Designing a minibinder against a Mobiluncus DUF3168 protein

A surface rich in threonine, glutamate and amide side chains, with only scattered valines and aromatic rings, is well solvated, so a binder has to make up for the water it displaces. This is the problem posed by a site on the DUF3168 domain-containing protein from Mobiluncus, the target of a 63-residue minibinder. All structures and outcomes here are computed predictions, and none has been checked by experiment.

Target sequence: MFTLEPARETARNLNTIFTRTQTRAIATLDPTEVTPGVHANRVIALVTAPDYTFTGTSVFEAEWEIWLIAPGAQDIETAWETLETTLEVFRQTYQVTQVKSATYQPANGASFPALICSFETVHTTNQ

Starting binder sequence: DSFLNLGRDEDGNLAAAFLYFSLGGEDYAIEYRFSDDNSEESKRDKKRLVHRLALILQAIEQL

This is the structural model for those sequences.
């Protein structure tokens, strides 16, 4: 499945660099992992489905918006420092084209500060 | 894992391709910078090159 494998690959790449740099962050495709992860004092890199553009019969461009979600801190400055540190690690893997500040709000739960990181990758289909 | 990441200039034109792959147990990162010519012919050539780079990475993954 061409949609799922690029997302899995993105999460693996991020987790490789987070582990290598000893960053307290975990990348996941599963939004149910966000709240437990932030309660364990980790940043969650939530990998969502990208927008696709086919540029040939077997090649497509994927446009990503990955959410970096921090635990709520005792003060907002600490939350932003955590997000910035994680973003700098994220940028070691991907050429980020835009970062937007956001608030992640799960259903029936506390909100968390977040950054939405945009970048583009290119993939081939499994024909 | 290998992947191809695109970079664009401020006008949205394709400016670079970033290739990441592993070969022989070593990790490689290559930046390929495209020409700053953005004529329609050059844009088509760049798209064709991106396609070829993606296929090359797919082939490297099979080694």
């Amino acid at each position: 499945m061409f949609t799922l494998e690029p997302a899995r690959e993105t999460a693996r790449n991020l987790n490789t660099i987070f582990t290598r740099t000893q960053t307290r962050a975990i990348a996941t495709l599963d939004p149910t992992e966000v709240t437990p992860g932030v309660h364990a004092n980790r940043v969650i890199a939530l990998v969502t489905a990208p927008d696709y553009t086919f540029t040939g019969t077997s090649v497509f461009e994927a446009e990503w918006e990955i959410w970096l979600i921090a635990p709520g801190a005792q003060d907002i400055e600490t939350a932003w420092e955590t997000l910035e540190t994680t973003l700098e690690v994220f940028r070691q893997t991907y050429q980020v084209t835009q970062v937007k500040s956001a608030t992640y709000q799960p259903a029936n739960g506390a909100s968390f500060p977040a950054l939405i990181c945009s970048f583009e990758t290119v993939h081939t289909t499994n024909q | 894992d290998s992947f191809l990441n695109l970079g664009r200039d401020e006008d949205g034109n394709l400016a670079a391709a970033f290739l990441y792959f592993s070969l022989g147990g070593e990790d490689y990162a290559i930046e390929y910078r495209f020409s700053d010519d953005n004529s329609e012919e050059s844009k088509r050539d760049k798209k064709r090159l991106v396609h070829r780079l993606a296929l090359i990475l797919q082939a490297i993954e099979q080694l």

Each mutant is made from the current lead, the best design up to that point. The first lead is the starting design, which has no reliable predicted position on the target.

1. His51→Met/Glu61→Asp changes two residues of the binder's helix, neither of which has contacts that can be assigned. The mutant ranks worse and is dropped. It has no reliable placement either, so contacts cannot explain the decline.

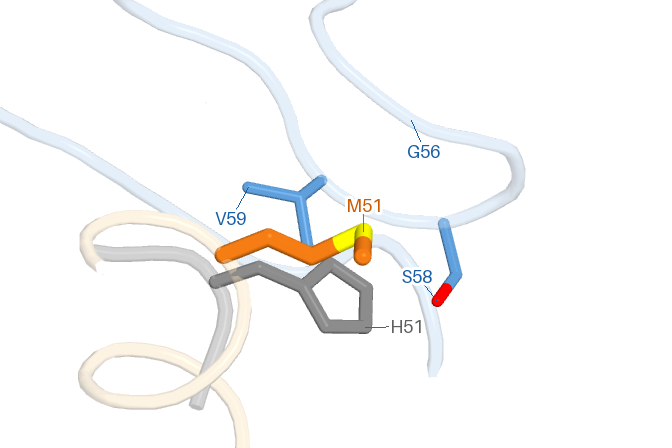
Binder edit His51→Met near target Gly56, Ser58 and Val59, with the old side chain gray, the new one orange and target residues blue. In every panel, a dashed line is a polar contact in that particular model; only those that persist from model to model count as bonds in the text.

2. Asp1→His/Arg8→Tyr replaces charged residues at the binder's N-terminus and in its first strand, again with no known partners. Predicted binding is weaker, and the starting design stays. The binding mode remains uncertain, which leaves the cause open.

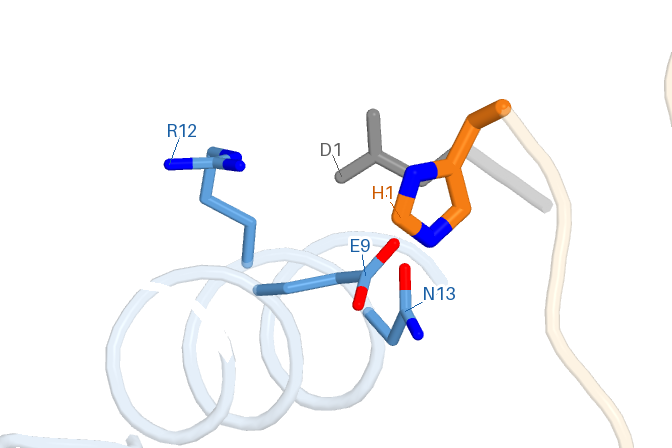
Binder edit Asp1→His beside target Glu9, Arg12 and Asn13.

3. Asn5→Gln/Leu55→His alters the first strand and the helix, where the old residues have no defined contacts. This mutant far outperforms the start in silico and becomes the current lead. In a now well-defined complex, Gln5 hydrogen-bonds to the backbone of target Thr93 and Gln95 and lies against Tyr94 and Gln95, while His55 rests on target Val59 and Thr124. Glutamine's extra methylene may bring its amide within reach of that backbone, though either edit could account for the gain.

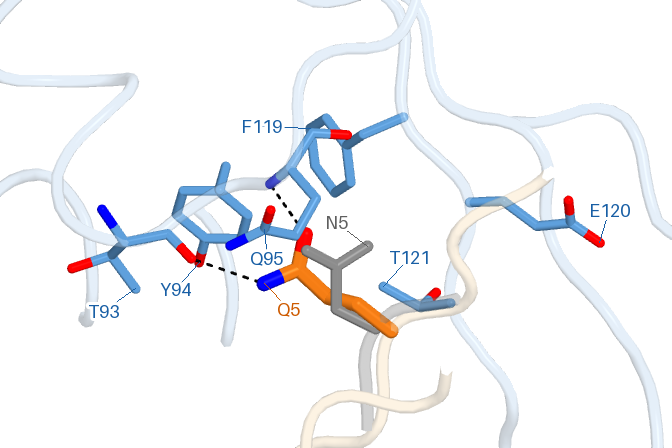
Binder edit Asn5→Gln with target Thr93 to Gln95 and Phe119 to Thr121.

4. Asp1→Asn/Gln5→Arg removes an aspartate that forms a salt bridge with target Arg12 while touching the like-charged Glu9, along with the glutamine bonded to the target backbone. Predicted binding is far weaker, and both edits are discarded. The binder can no longer be placed with confidence. Arginine is longer than glutamine and its side chain cannot accept hydrogen bonds, so it may fit poorly here.

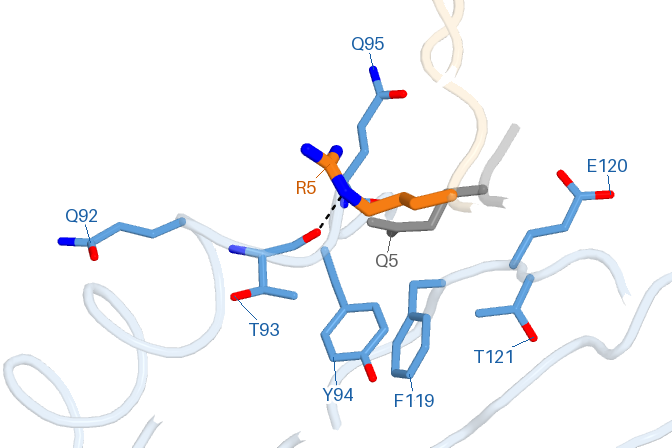
Binder edit Gln5→Arg with target Gln92 to Gln95 and Phe119 to Thr121.

5. Leu4→Tyr/Gln5→Asn changes neighbors in the first strand. Leu4 touches target Val122 and pairs with it backbone to backbone, while Gln5 holds the target's Thr93 to Gln95 segment. The mutant ranks far worse and is not kept. No dependable complex emerges, perhaps because asparagine falls short of the target backbone, although the bulky tyrosine could also be responsible.

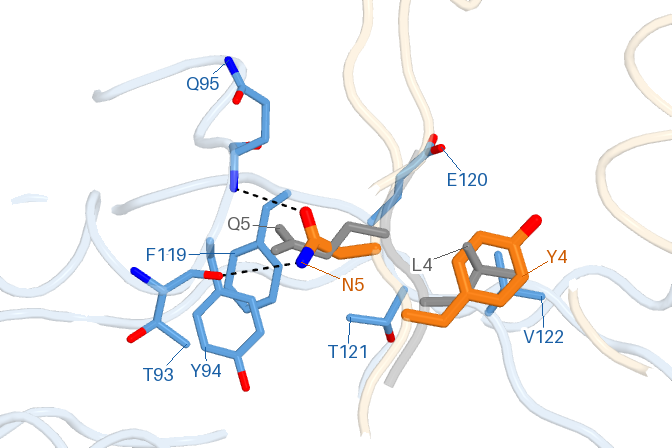
Binder edits Leu4→Tyr/Gln5→Asn with target Thr93 to Gln95 and Phe119 to Val122.

6. Phe3→Asn takes from the first strand a ring that lies against target Thr93 and Tyr94. Predicted binding is about the same, so the current lead stands. Asn3 only grazes target Asn13. Elsewhere, binder His55 gains a hydrogen bond to target Ser58, and binder Gln5 loses its packing against target Gln95. The ring seems to add little overall, unless these shifts mask its loss.

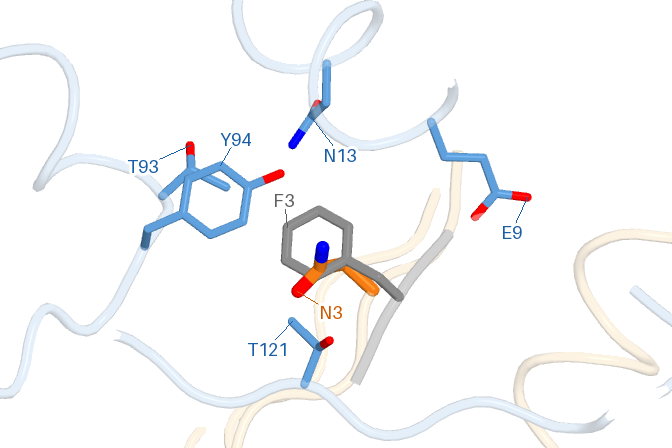
Binder edit Phe3→Asn among target Glu9, Asn13, Thr93, Tyr94 and Thr121.

7. Leu4→Ser/Gln5→Leu replaces the leucine on target Val122 and the amide bonded to the backbone of target Thr93 and Gln95. The pair is predicted to diminish binding sharply and is set aside. The binder loses its defined position. Plausibly both edits cost something, since leucine's side chain cannot hydrogen-bond and serine offers little nonpolar surface.

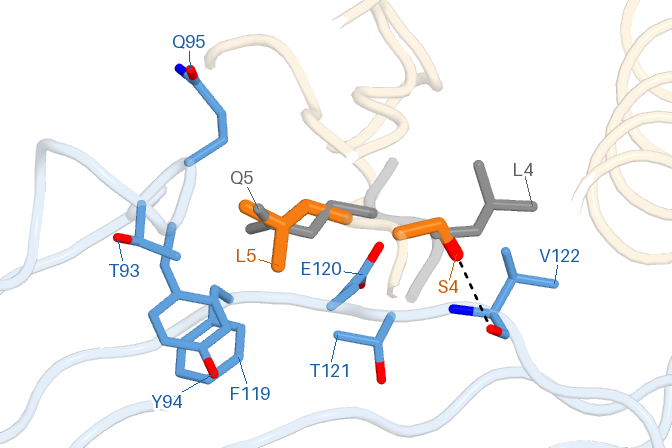
Binder edits Leu4→Ser/Gln5→Leu with target Thr93 to Gln95 and Phe119 to Val122.

8. Phe3→Tyr adds a hydroxyl to the ring that contacts target Thr93 and Tyr94. The mutant underperforms in silico and is dropped. Tyr3 keeps those contacts and reaches target Asn13, but binder Tyr20 no longer packs against target Thr93. The longer side chain may crowd this corner or bury its hydroxyl without a partner.

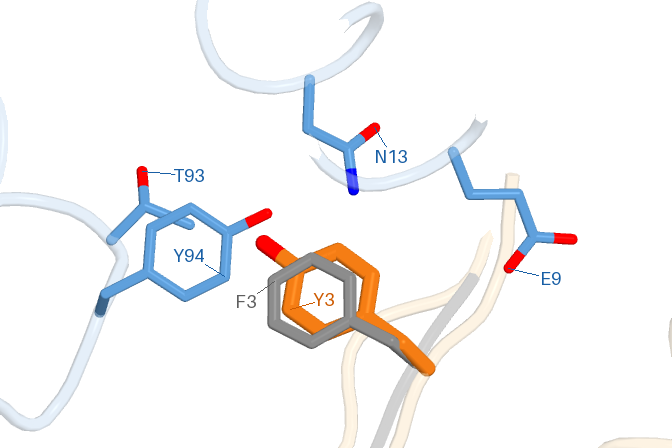
Binder edit Phe3→Tyr among target Glu9, Asn13, Thr93 and Tyr94.

9. Phe3→Ile exchanges the same ring, on target Thr93 and Tyr94, for a branched aliphatic group. Predicted binding is far stronger, making this the current lead. Ile3 nestles against target Asn13 and Tyr94. Tyrosine touches these too, so shape probably matters more than the partners themselves. Isoleucine favors strands and may fit more easily than either ring, while supplying nonpolar surface that asparagine lacks.

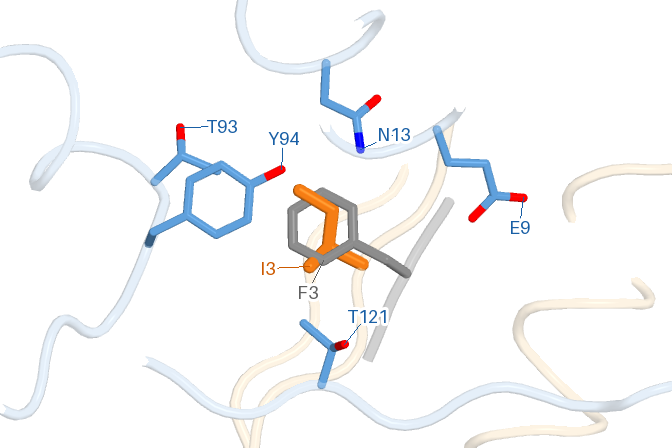
Binder edit Phe3→Ile among target Glu9, Asn13, Thr93, Tyr94 and Thr121.

10. Asp1→Pro/Tyr20→Leu removes the aspartate beside target Glu9 and Arg12. It also removes a second-strand tyrosine that leans on target Thr93 and hydrogen-bonds to its backbone and to Gln95. The ranking is essentially unchanged, and neither edit is kept. Pro1 meets target Asn13, Leu20 still touches Thr93, and binder Gln58 gains packing against target Thr124. New packing and reduced charge repulsion may balance the lost polar bonds.

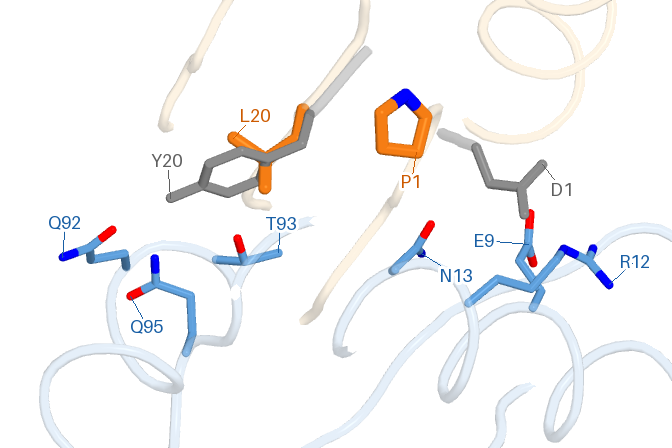
Binder edits Asp1→Pro/Tyr20→Leu with target Glu9, Arg12, Asn13, Gln92, Thr93 and Gln95.

11. Asp1→Gln/Tyr20→Thr gives up the same contacts, those of aspartate with target Glu9 and Arg12 and of tyrosine with target Thr93 and Gln95. The pair is predicted to boost binding and is carried forward. Gln1 rests on target Asn13, and Thr20 makes no lasting target contact. Removing a negative charge near Glu9 may help, but proline does that too, so the contacts do not fully explain this pair's advantage.

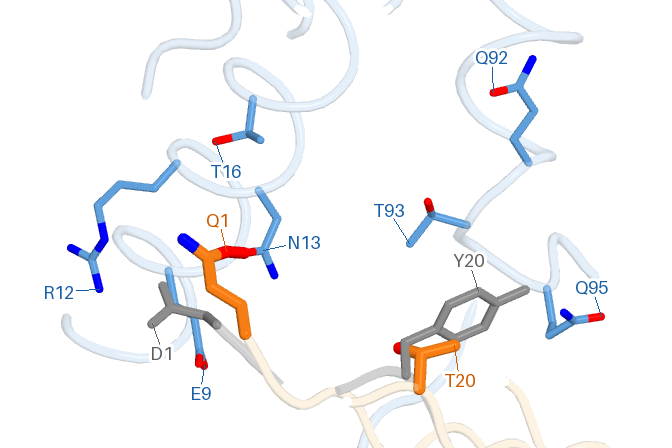
Binder edits Asp1→Gln/Tyr20→Thr with target Glu9, Arg12, Asn13, Thr16, Gln92, Thr93 and Gln95.

12. Leu6→Phe/Gln58→Asn enlarges a first-strand residue and shortens a helical one. Leu6 touches target Glu61, Glu120 and Val122 and pairs with the Glu120 backbone, while Gln58 contacts and hydrogen-bonds to target Thr124. The mutant ranks far worse and is rejected. Its placement becomes unreliable. The ring may disturb strand pairing, the shorter amide may miss Thr124, or both.

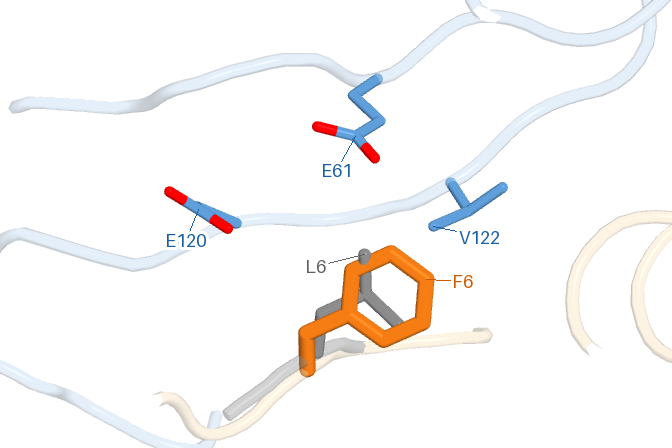
Binder edit Leu6→Phe against target Glu61, Glu120 and Val122.

13. Glu31→Val/Glu61→Arg replaces two binder glutamates, the first in the third strand with no persistent target contact, the second in the helix near target Glu9. Predicted binding holds level, and the current lead stays. Val31 finds no steady partner, while Arg61 forms a salt bridge with Glu9. Binder Gln58 picks up contact with target Gln127 but loses its hydrogen bond to Thr124, which might offset any benefit.

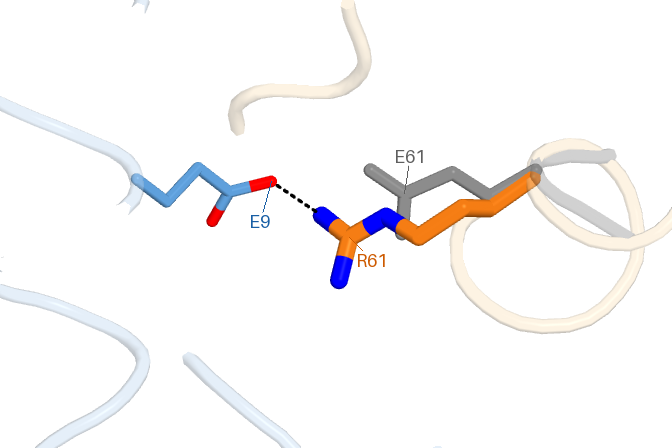
Binder edit Glu61→Arg near target Glu9.

14. Ser22→Glu/Glu61→Arg combines the same charge reversal near target Glu9 with an edit to a second-strand serine that has no regular target partner. The mutant ranks about even with the current lead and is not adopted. Glu22 likewise lacks a partner, and the Arg61 salt bridge forms again, now with no loss elsewhere. This suggests the bridge is worth little, perhaps because water screens it.

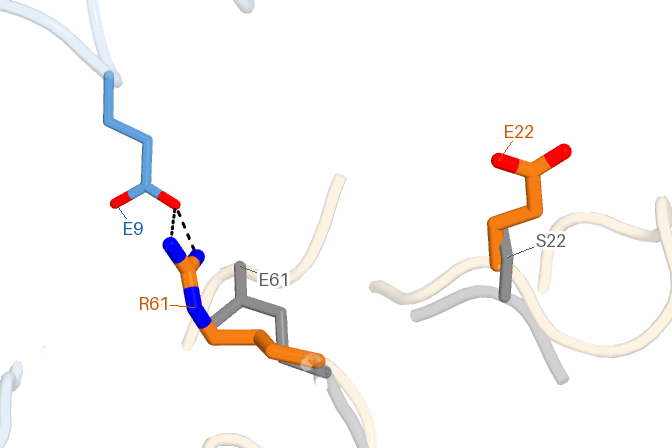
Binder edits Ser22→Glu/Glu61→Arg with target Glu9.

15. Arg33→Val changes a third-strand residue with no consistent target contact. In silico the mutant performs much like the current lead, which is retained. Valine does not engage the target either, so this position probably lies outside the interface.

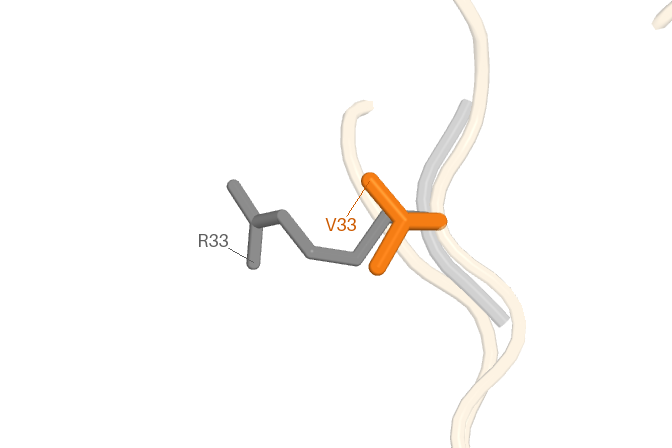
Binder edit Arg33→Val, with no target residue close enough to be drawn.

16. Lys47→Arg alters a helix residue that lies against target Thr55 and hydrogen-bonds to its backbone. Predicted binding hardly moves, and lysine stays. Arg47 only brushes Thr55, while binder Gln1 gains contact with target Glu9. Either the lysine's bond is a minor one or the new contact compensates for it.

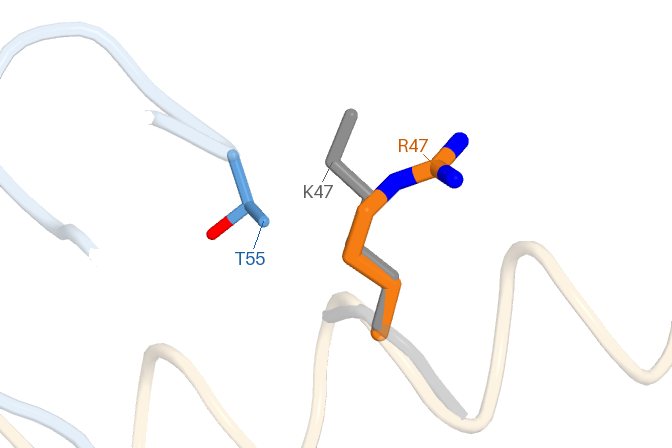
Binder edit Lys47→Arg beside target Thr55.

The best design overall is mutant 11, which carries Asp1→Gln/Phe3→Ile/Asn5→Gln/Tyr20→Thr/Leu55→His. It ranks far better than the start, and its interface is predicted with confidence.

Final binder sequence: QSILQLGRDEDGNLAAAFLTFSLGGEDYAIEYRFSDDNSEESKRDKKRLVHRLAHILQAIEQL

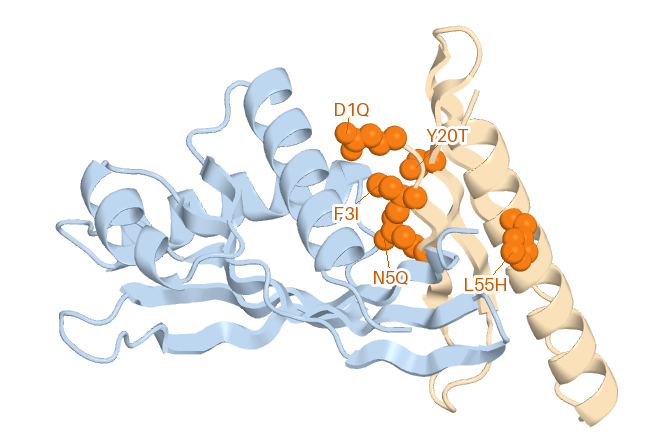
The whole final complex, with the target pale blue, the binder pale orange and side chains that differ from the start as orange spheres.

The predictions favor a binder whose first strand pairs with the target's, with Leu4 and Leu6 bonding through their backbones to target Val122 and Glu120. Along that strand they favor a compact, branched hydrophobe at position 3 against target Tyr94, the only gain traced to a single edit, and a glutamine at position 5 that reaches the backbone of target Thr93 and Gln95. Binder Arg8 adds salt bridges to target Glu61 and Glu120, and Phe18 in the next strand lies against target Gln95. A neutral Gln1 and a small Thr20 are favored as a pair.

The binder's helix supplies the rest of the modelled interface, mostly through side chains that both pack and hydrogen-bond. Lys47 and His51 engage target Thr55, His55 meets target Ser58, Val59 and Thr124, and Gln58 also bonds to Thr124, while the nonpolar Val50 covers target Val122.

The predictions argue against an aromatic ring at binder position 3, especially tyrosine, and against disturbing positions 4 to 6. Every mutant that departs from Leu4, Gln5 or Leu6 loses its defined placement, although each carries two edits. They show little to gain from a salt bridge to target Glu9 or from the edits tried at binder positions 22, 31 and 33.